The target was a bacterial DUF1902 domain-containing protein.

Target sequence: MLKGRSQTMVEENQQAVVHIRFEGKSQDIPVSELDIGQTSTDEQIKNAVANFLDVGVERLENYAIEHHENGNFTVRPEAVFGHL

Starting minibinder sequence: SEEEKYERKKELVRELMEIGKELGVEFKEDVNKLSPEELDEYRFLIATKLYSLAVKGKLSGEQIDRIIEILEEVYKIKGEPSPEYWKEVRKSQ

Co-folded model of the target and the binder:
Amino acid sequence: MLKGRSQTMVEENQQAVVHIRFEGKSQDIPVSELDIGQTSTDEQIKNAVANFLDVGVERLENYAIEHHENGNFTVRPEAVFGHL
Amino acid sequence: SEEEKYERKKELVRELMEIGKELGVEFKEDVNKLSPEELDEYRFLIATKLYSLAVKGKLSGEQIDRIIEILEEVYKIKGEPSPEYWKEVRKSQ
Repeated sequence: MLKGRSQTMVEENQQAVVHIRFEGKSQDIPVSELDIGQTSTDEQIKNAVANFLDVGVERLENYAIEHHENGNFTVRPEAVFGHL
Repeated sequence: SEEEKYERKKELVRELMEIGKELGVEFKEDVNKLSPEELDEYRFLIATKLYSLAVKGKLSGEQIDRIIEILEEVYKIKGEPSPEYWKEVRKSQ
């Protein structure tokens, strides 16, 4: 349970989704399937995503984690040029 | 073909952007300049913004139904199951 005013955020956390860009493909996975949420650290998110992808977490070392207002996340490569 | 899928996904993203305009939310990216990965990420960003508005009660049921149809086709193109959260917000209305 989050602090009192966060009732809607608790509902949104269970429905939130991670957008993952990996190896030229993207997929959307519910956070509940990754056992992560609003209090997860970026490292915890990377570990969960790496496990889901069945790759070593070092493959995501230079990935960015973006946190969205509704509890959605984006996990994507951090590019030097042409950054998205 | 992959080119046809890309062109269709651009059309679907434009439809999401149109729903944004109906709500007074402007999405300014030129979808013709986006790579396939960038386009799908932009689609996710738009859908994320629209979902926040839907939870706040700012969308009509008709707008939510349109979004659901658009996203089901997006996920069909991607070869992925459609996430449940849009249908869940529709049920809660």

All structures and binding changes were computed rather than measured, reflecting a prediction of each variant's interface.

## Variant 1: Glu80Thr

For Glu80Thr, the prediction was a large reduction in binding relative to the starting design. Glu80, in a binder loop, had rested against target Gln27 and hydrogen-bonded to the backbone of target Asp28. With threonine, the binder could not be placed confidently. The shorter, branched side chain probably lacked the reach to engage this target strand.

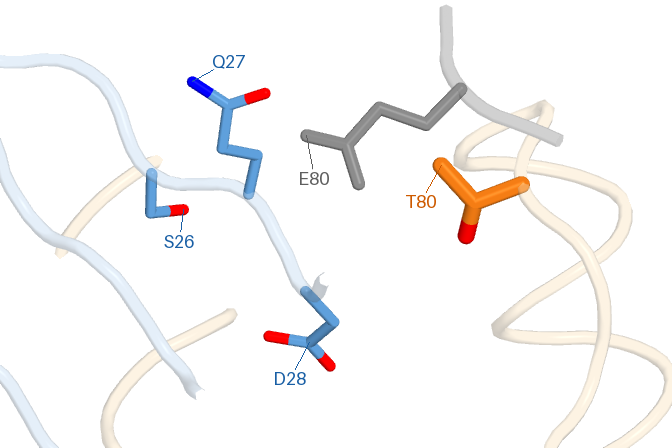
Glu80Thr near target Ser26, Gln27 and Asp28, with the old side chain in gray, the new one in orange and target residues in blue. The close-ups each come from a single predicted structure, whose polar contacts are dashed; only those that persist from model to model count as bonds in the text.

## Variant 2: Glu41Arg

Introducing Glu41Arg was predicted to lower binding sharply. On binder helix 2, Glu41 had packed against target His19 and Arg21 and formed salt bridges with target Arg21 and Arg76. No reliable bound arrangement emerged for the variant, plausibly because reversing the charge turned attraction to these arginines into repulsion.

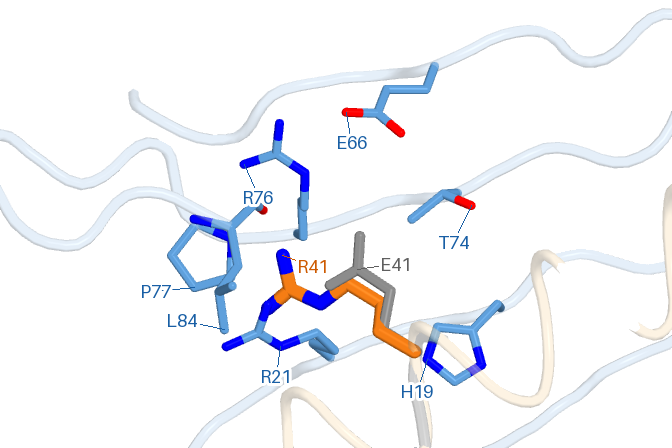
Glu41Arg laid onto the earlier pose, near target His19, Arg21, Glu66 and Arg76.

## Variant 3: Glu37Lys

With Glu37Lys, modelled binding deteriorated greatly versus the running best. Binder Glu37, one helical turn before position 41, had lain against target Arg21 and Gly24 and made a salt bridge with that arginine. Lysine left the binder's position uncertain, again suggesting that a positive charge was poorly tolerated beside target Arg21.

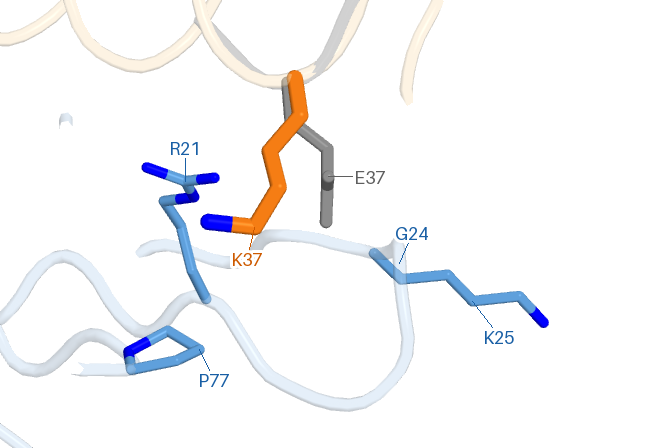
Glu37Lys superimposed on the earlier pose, beside target Arg21, Gly24 and Lys25.

## Variant 4: Phe44Arg

The predicted effect of Phe44Arg was much weaker binding. From binder helix 2, Phe44 had nestled among target Val17, His19, Asp28 and Asn72. The arginine variant gave no dependable model of the complex. Although arginine could in principle pair with target Asp28, a flexible, charged chain was probably a poor replacement for a nonpolar ring lying across these strands.

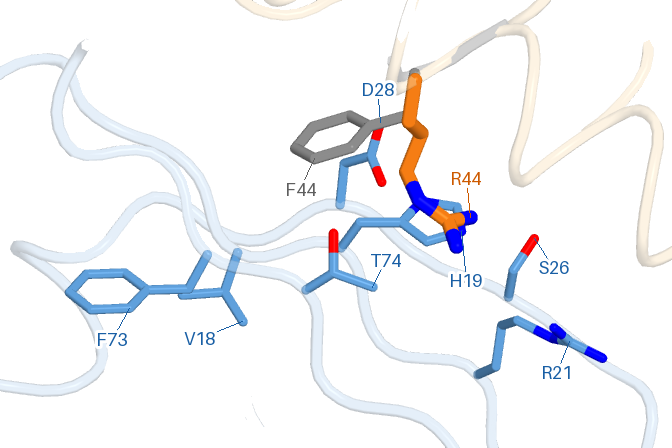
Phe44Arg overlaid on the earlier pose, with target His19, Asp28 and Thr74 among the residues shown.

## Variant 5: Lys78Tyr

Introducing Lys78Tyr lowered computed binding substantially. Lys78, on binder helix 3, had hydrogen-bonded to the backbone and side chain of target Ser26. With tyrosine, no convincing placement was found. A rigid ring may have been unable to present its hydroxyl where the flexible lysine had placed its amino group.

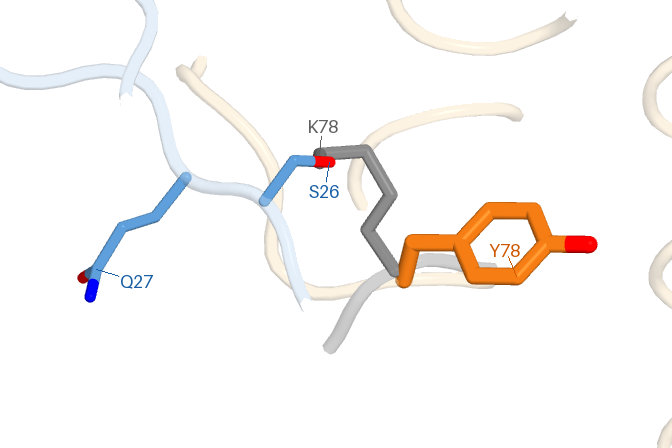
Lys78Tyr laid onto the earlier pose, next to target Ser26 and Gln27.

## Variant 6: Asp40Ala

With Asp40Ala, predicted binding fell far below that of the running best, which was still the starting design. Asp40 on binder helix 2 had also hydrogen-bonded to target Ser26, and the alanine variant could not be positioned reliably. Alanine generally suits a helix, so the missing polar contact was a likelier cause than damage to the helix itself.

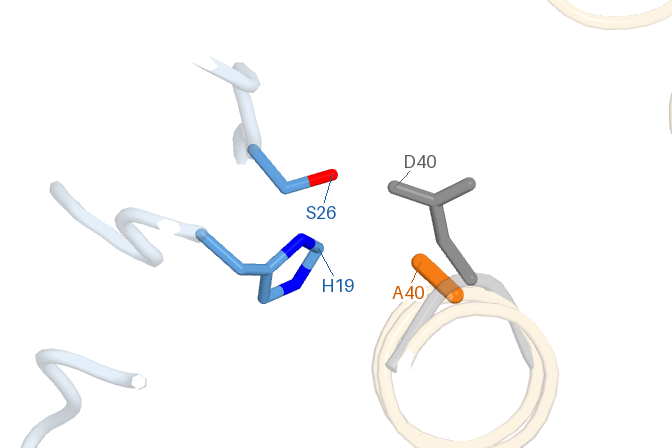
Asp40Ala superimposed on the earlier pose, near target His19 and Ser26.

## Variant 7: Glu7Arg

For Glu7Arg, the prediction was enhanced binding. Position 7 lay on binder helix 1, and neither glutamate nor arginine made a persistent contact with the target, so the contacts did not explain the gain. An indirect effect of the binder's altered charge was possible. The mutation was carried forward, and this variant became the running best.

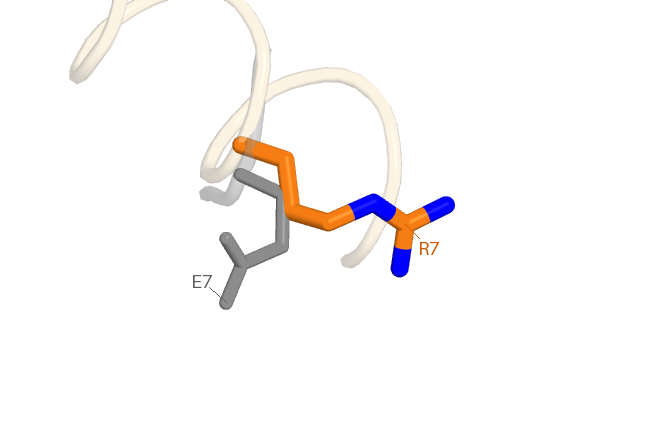
Glu7Arg on the binder, with no target residue close enough to be drawn.

## Variant 8: Arg43Ala

Introducing Arg43Ala into the new running best was predicted to weaken binding greatly. Arg43 on binder helix 2 had formed a salt bridge with target Asp28, and without it the bound arrangement became uncertain. Alanine offered neither charge nor reach, presumably leaving the target's carboxylate without its positive partner.

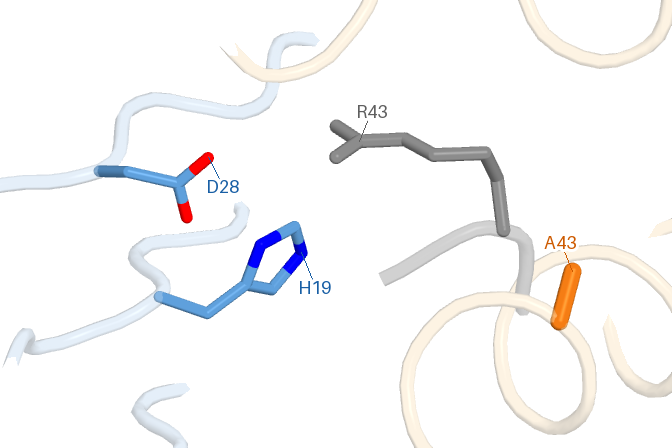
Arg43Ala beside target His19 and Asp28.

## Variant 9: Tyr85Met

With Tyr85Met, modelled binding deteriorated sharply versus the running best. Tyr85 on binder helix 4 had packed against target Gln15 and Val17, hydrogen-bonded to target Asn72, and made a backbone hydrogen bond with Gln15. The variant yielded no trustworthy pose. Methionine retained hydrophobic character but lacked the flat ring and hydroxyl that seemed to suit this partly polar patch.

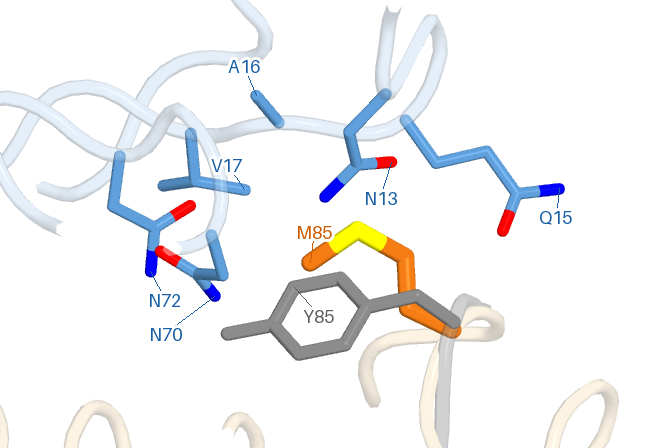
Tyr85Met overlaid on the earlier pose, near target Gln15, Val17 and Asn72.

## Variant 10: Thr48Tyr

The computed outcome of Thr48Tyr was a large loss of binding. Thr48 on binder helix 2 had sat against target His68 and hydrogen-bonded to target Asn72. Tyrosine also carried a hydroxyl, yet the complex could no longer be modelled with confidence. Its ring was probably too bulky for the space and held the hydroxyl too far from the helix.

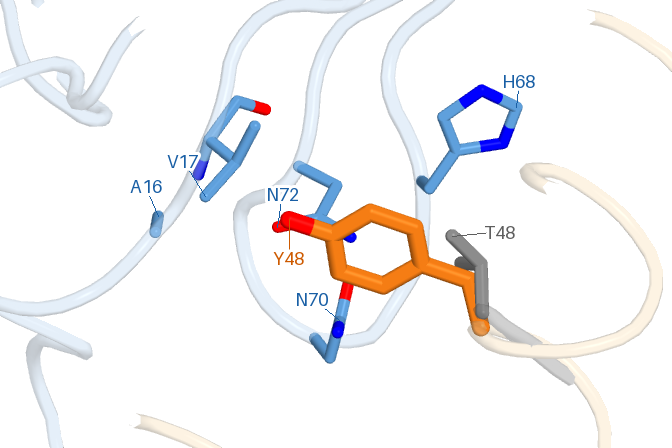
Thr48Tyr laid onto the earlier pose, near target His68, Asn70 and Asn72.

## Variant 11: Leu45Lys

Introducing Leu45Lys was predicted to lower binding severely. Leu45 on binder helix 2 had only grazed target Glu66, His68 and Thr74, but the lysine variant had no well-defined position on the target. Such light contacts did not readily explain so large an effect. One possibility was that a charge was costly in this location, despite the nearby target glutamate.

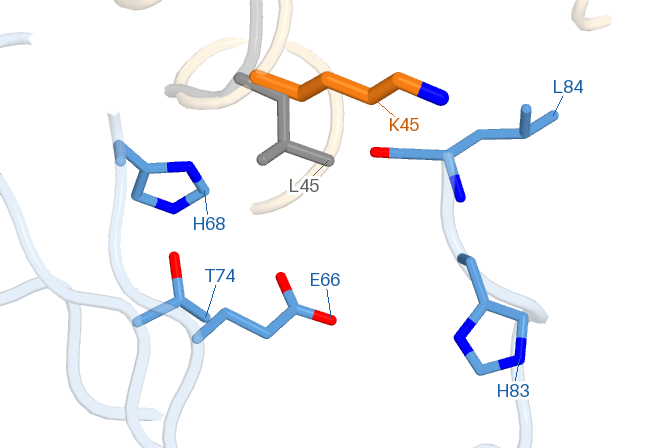
Leu45Lys superimposed on the earlier pose, near target Glu66, His68 and Thr74.

## Variant 12: Lys78Ser

With Lys78Ser, predicted binding dropped far below that of the running best. In that design, binder Lys78 only brushed target Ser26, Gln27 and Asp28, although it had hydrogen-bonded to Ser26 in the starting complex. Serine left the pose in doubt. Since a small polar residue fared poorly, as tyrosine had, lysine's combination of length, flexibility and charge appeared to matter.

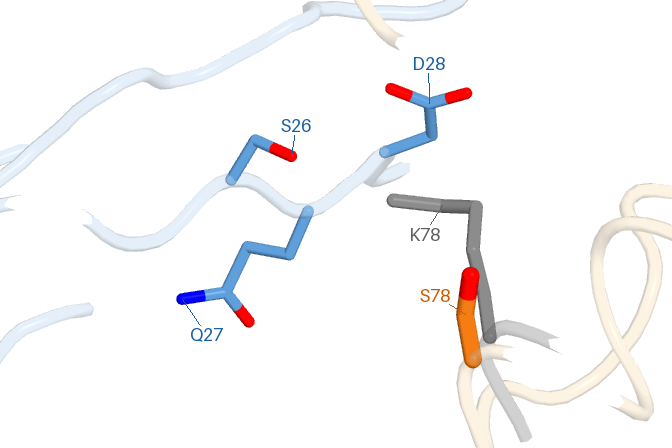
Lys78Ser alongside target Ser26, Gln27 and Asp28.

## Variant 13: Arg43His

For Arg43His, the prediction was greatly reduced binding. The mutation removed the binder arginine paired with target Asp28, and no reliable complex was obtained. Histidine is shorter and mostly uncharged at neutral pH. Taken with the alanine result, this suggested that the position needed a long, positive side chain and that polarity alone was insufficient.

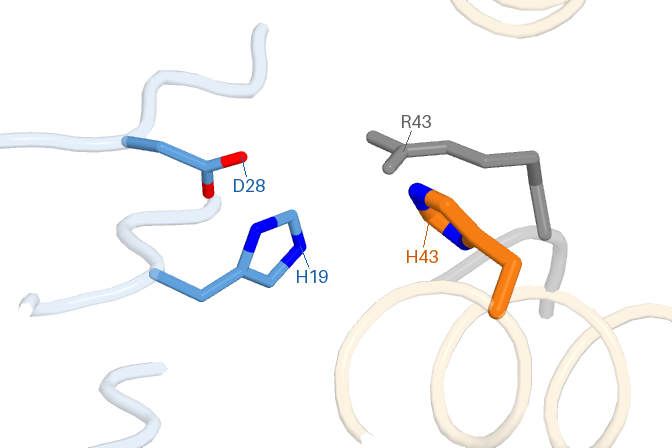
Arg43His next to target His19 and Asp28.

## Variant 14: Glu41Asp

Introducing Glu41Asp was predicted to raise binding greatly. Like the glutamate it replaced, binder Asp41 packed against target Arg21 and formed salt bridges with target Arg21 and Arg76. Packing against target His19 gave way to a hydrogen bond, and the carboxylate no longer lay close to the like charge of target Glu66. Elsewhere, binder Glu37 lost its salt bridge with target Arg21.

Shortening the side chain by one methylene group thus appeared to position the same charge more favorably, enough to outweigh that loss. The variant, Glu7Arg+Glu41Asp, became the running best.

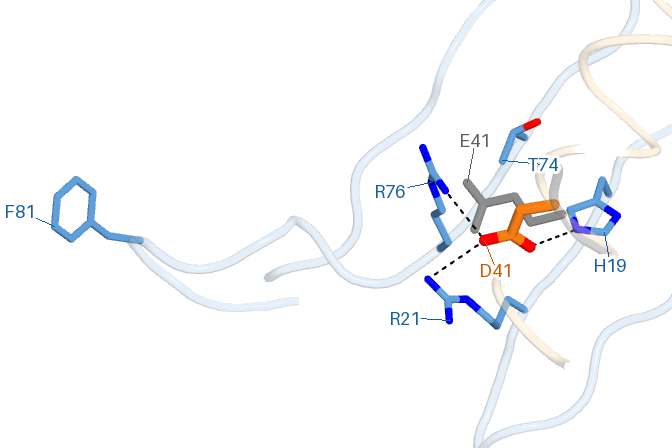
Glu41Asp among target His19, Arg21, Thr74 and Arg76.

## Variant 15: Phe44His

With Phe44His, computed binding deteriorated steeply versus the running best. Binder Phe44 had still contacted target Val17, His19, Asp28 and Asn72, whereas the histidine variant could not be placed with any certainty. A smaller, more polar ring was apparently not enough. Together with the arginine result, this pointed to a need for a broad hydrophobic surface.

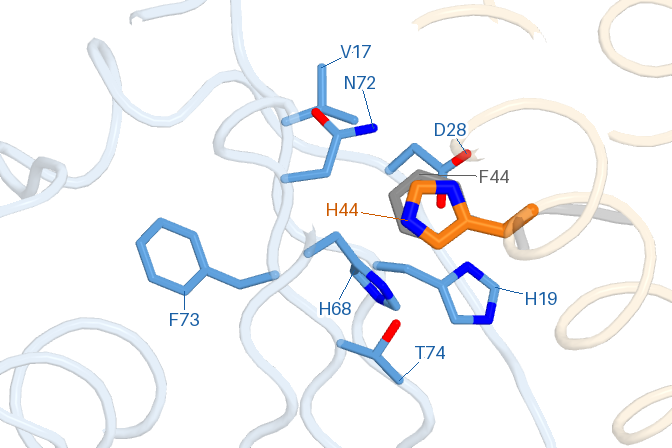
Phe44His overlaid on the earlier pose, among target Val17, His19, Asp28 and Asn72.

## Variant 16: Glu37Tyr

The predicted result of Glu37Tyr was much weaker binding. Binder Glu37 now rested against target Arg21 and Gly24 without a salt bridge. Tyrosine kept this packing and added a hydrogen bond to the backbone of target Gly24, so the contacts did not account for the decline. Both lysine and tyrosine removed a negative charge near target Arg21, which may have been useful even at longer range.

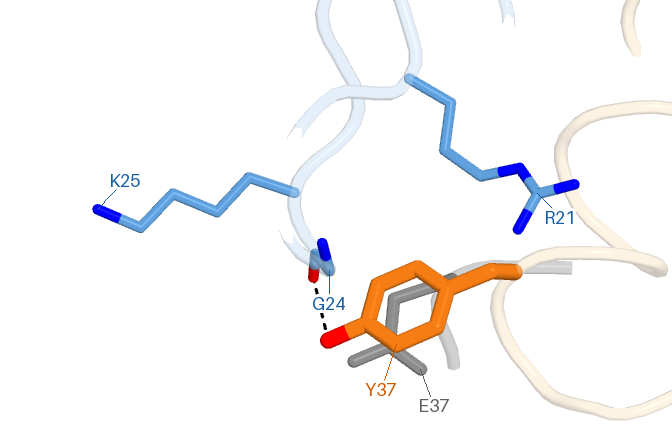
Glu37Tyr beside target Arg21, Gly24 and Lys25.

## Variant 17: Thr48Ser

Introducing Thr48Ser raised predicted binding. In the running best, binder Thr48 had packed against target His68 and Asn72 and hydrogen-bonded to the latter. Serine gave up the packing against Asn72 but preserved the other interactions. In addition, binder Phe44 gained contact with target His68, and binder Ser52 gained a hydrogen bond to the backbone of target Asn70.

Removing a methyl group may have let helix 2 settle more closely on the target, consistent with the poor showing of tyrosine here. Thr48Ser joined the earlier retained mutations in the running best.

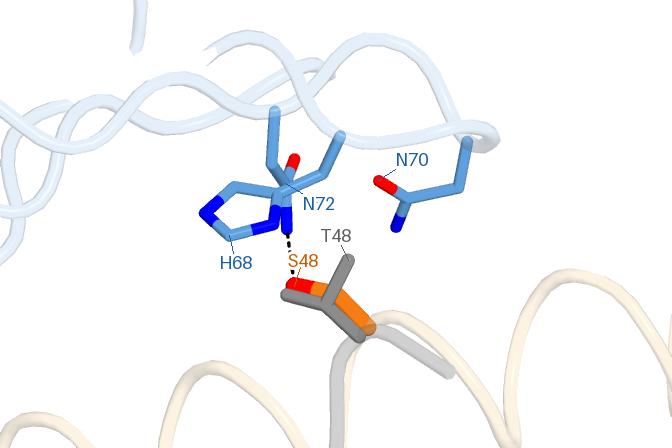
Thr48Ser near target His68, Asn70 and Asn72.

## Variant 18: Lys78Thr

With Lys78Thr, modelled binding was far poorer than in the running best. Binder Lys78 had been hydrogen-bonded to the backbone and side chain of target Ser26. Threonine made no lasting target contact, and the binder adopted a different pose. Along with the tyrosine and serine results, this suggested that the long, charged lysine helped to fix the binder's orientation.

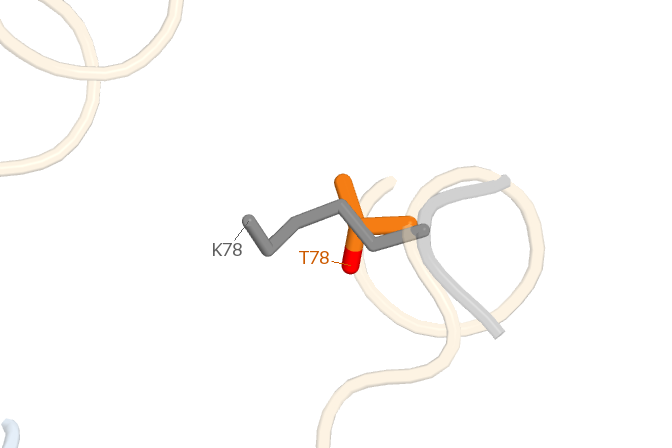
Lys78Thr with the old binder laid onto the new pose and no target residue near enough to be drawn.

## Variant 19: Ser52Tyr

For Ser52Tyr, the prediction was essentially unchanged binding. Ser52 on binder helix 2 had touched target Glu69 and hydrogen-bonded to the backbone of target Asn70. Tyrosine packed against both residues but lacked the hydrogen bond, and binder Lys56 lost its salt bridge with target Glu69. The added packing probably offset the lost polar contacts. The mutation was not carried forward.

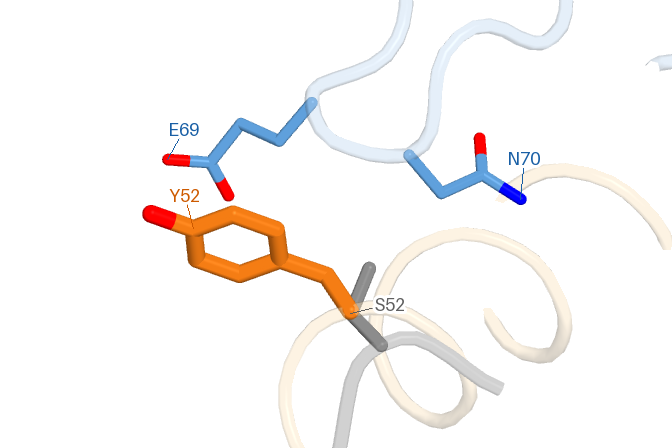
Ser52Tyr against target Glu69 and Asn70.

## The final design and the target's preferences

The best design overall was Glu7Arg+Glu41Asp+Thr48Ser. It was predicted to bind far better than the starting design, and its interface was modelled with confidence.

Final sequence: SEEEKYRRKKELVRELMEIGKELGVEFKEDVNKLSPEELDDYRFLIASKLYSLAVKGKLSGEQIDRIIEILEEVYKIKGEPSPEYWKEVRKSQ

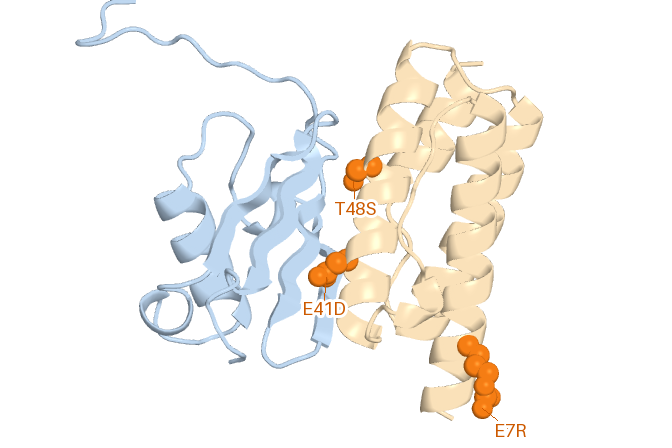
The final complex, with the target in pale blue, the binder in pale orange and the side chains introduced by Glu7Arg+Glu41Asp+Thr48Ser as orange spheres.

The predictions favored a binder whose helix 2 lay closely across the target's strands. Its core was a hydrophobic ring, Phe44, against target Val17, His19, Asp28, His68 and Asn72. Around it, the preferred residues were a short acid at position 41 for target His19, Arg21 and Arg76, a glutamate at 37 near target Arg21, an aspartate at 40 for target Ser26, and an arginine at 43 for target Asp28. Position 48 did best with a small hydroxyl side chain facing target Asn72, whereas position 52 accepted either serine or tyrosine.

Beyond that helix, the predictions favored binder Lys78 for target Ser26, binder Glu80 for target Gln27 and the Asp28 backbone, and binder Tyr85 for target Gln15, Val17 and Asn72. Arginine was preferred at binder position 7, though without a steady target contact. On the binder, the predictions argued against positive charge at 37, 41, 44 or 45, tyrosine at 37, 48 or 78, histidine at 44, methionine at 85, and shorter replacements lacking the original charge at 40, 43, 78 or 80. At the interface, the predicted gains came from keeping a side chain's functional group while trimming it by one carbon.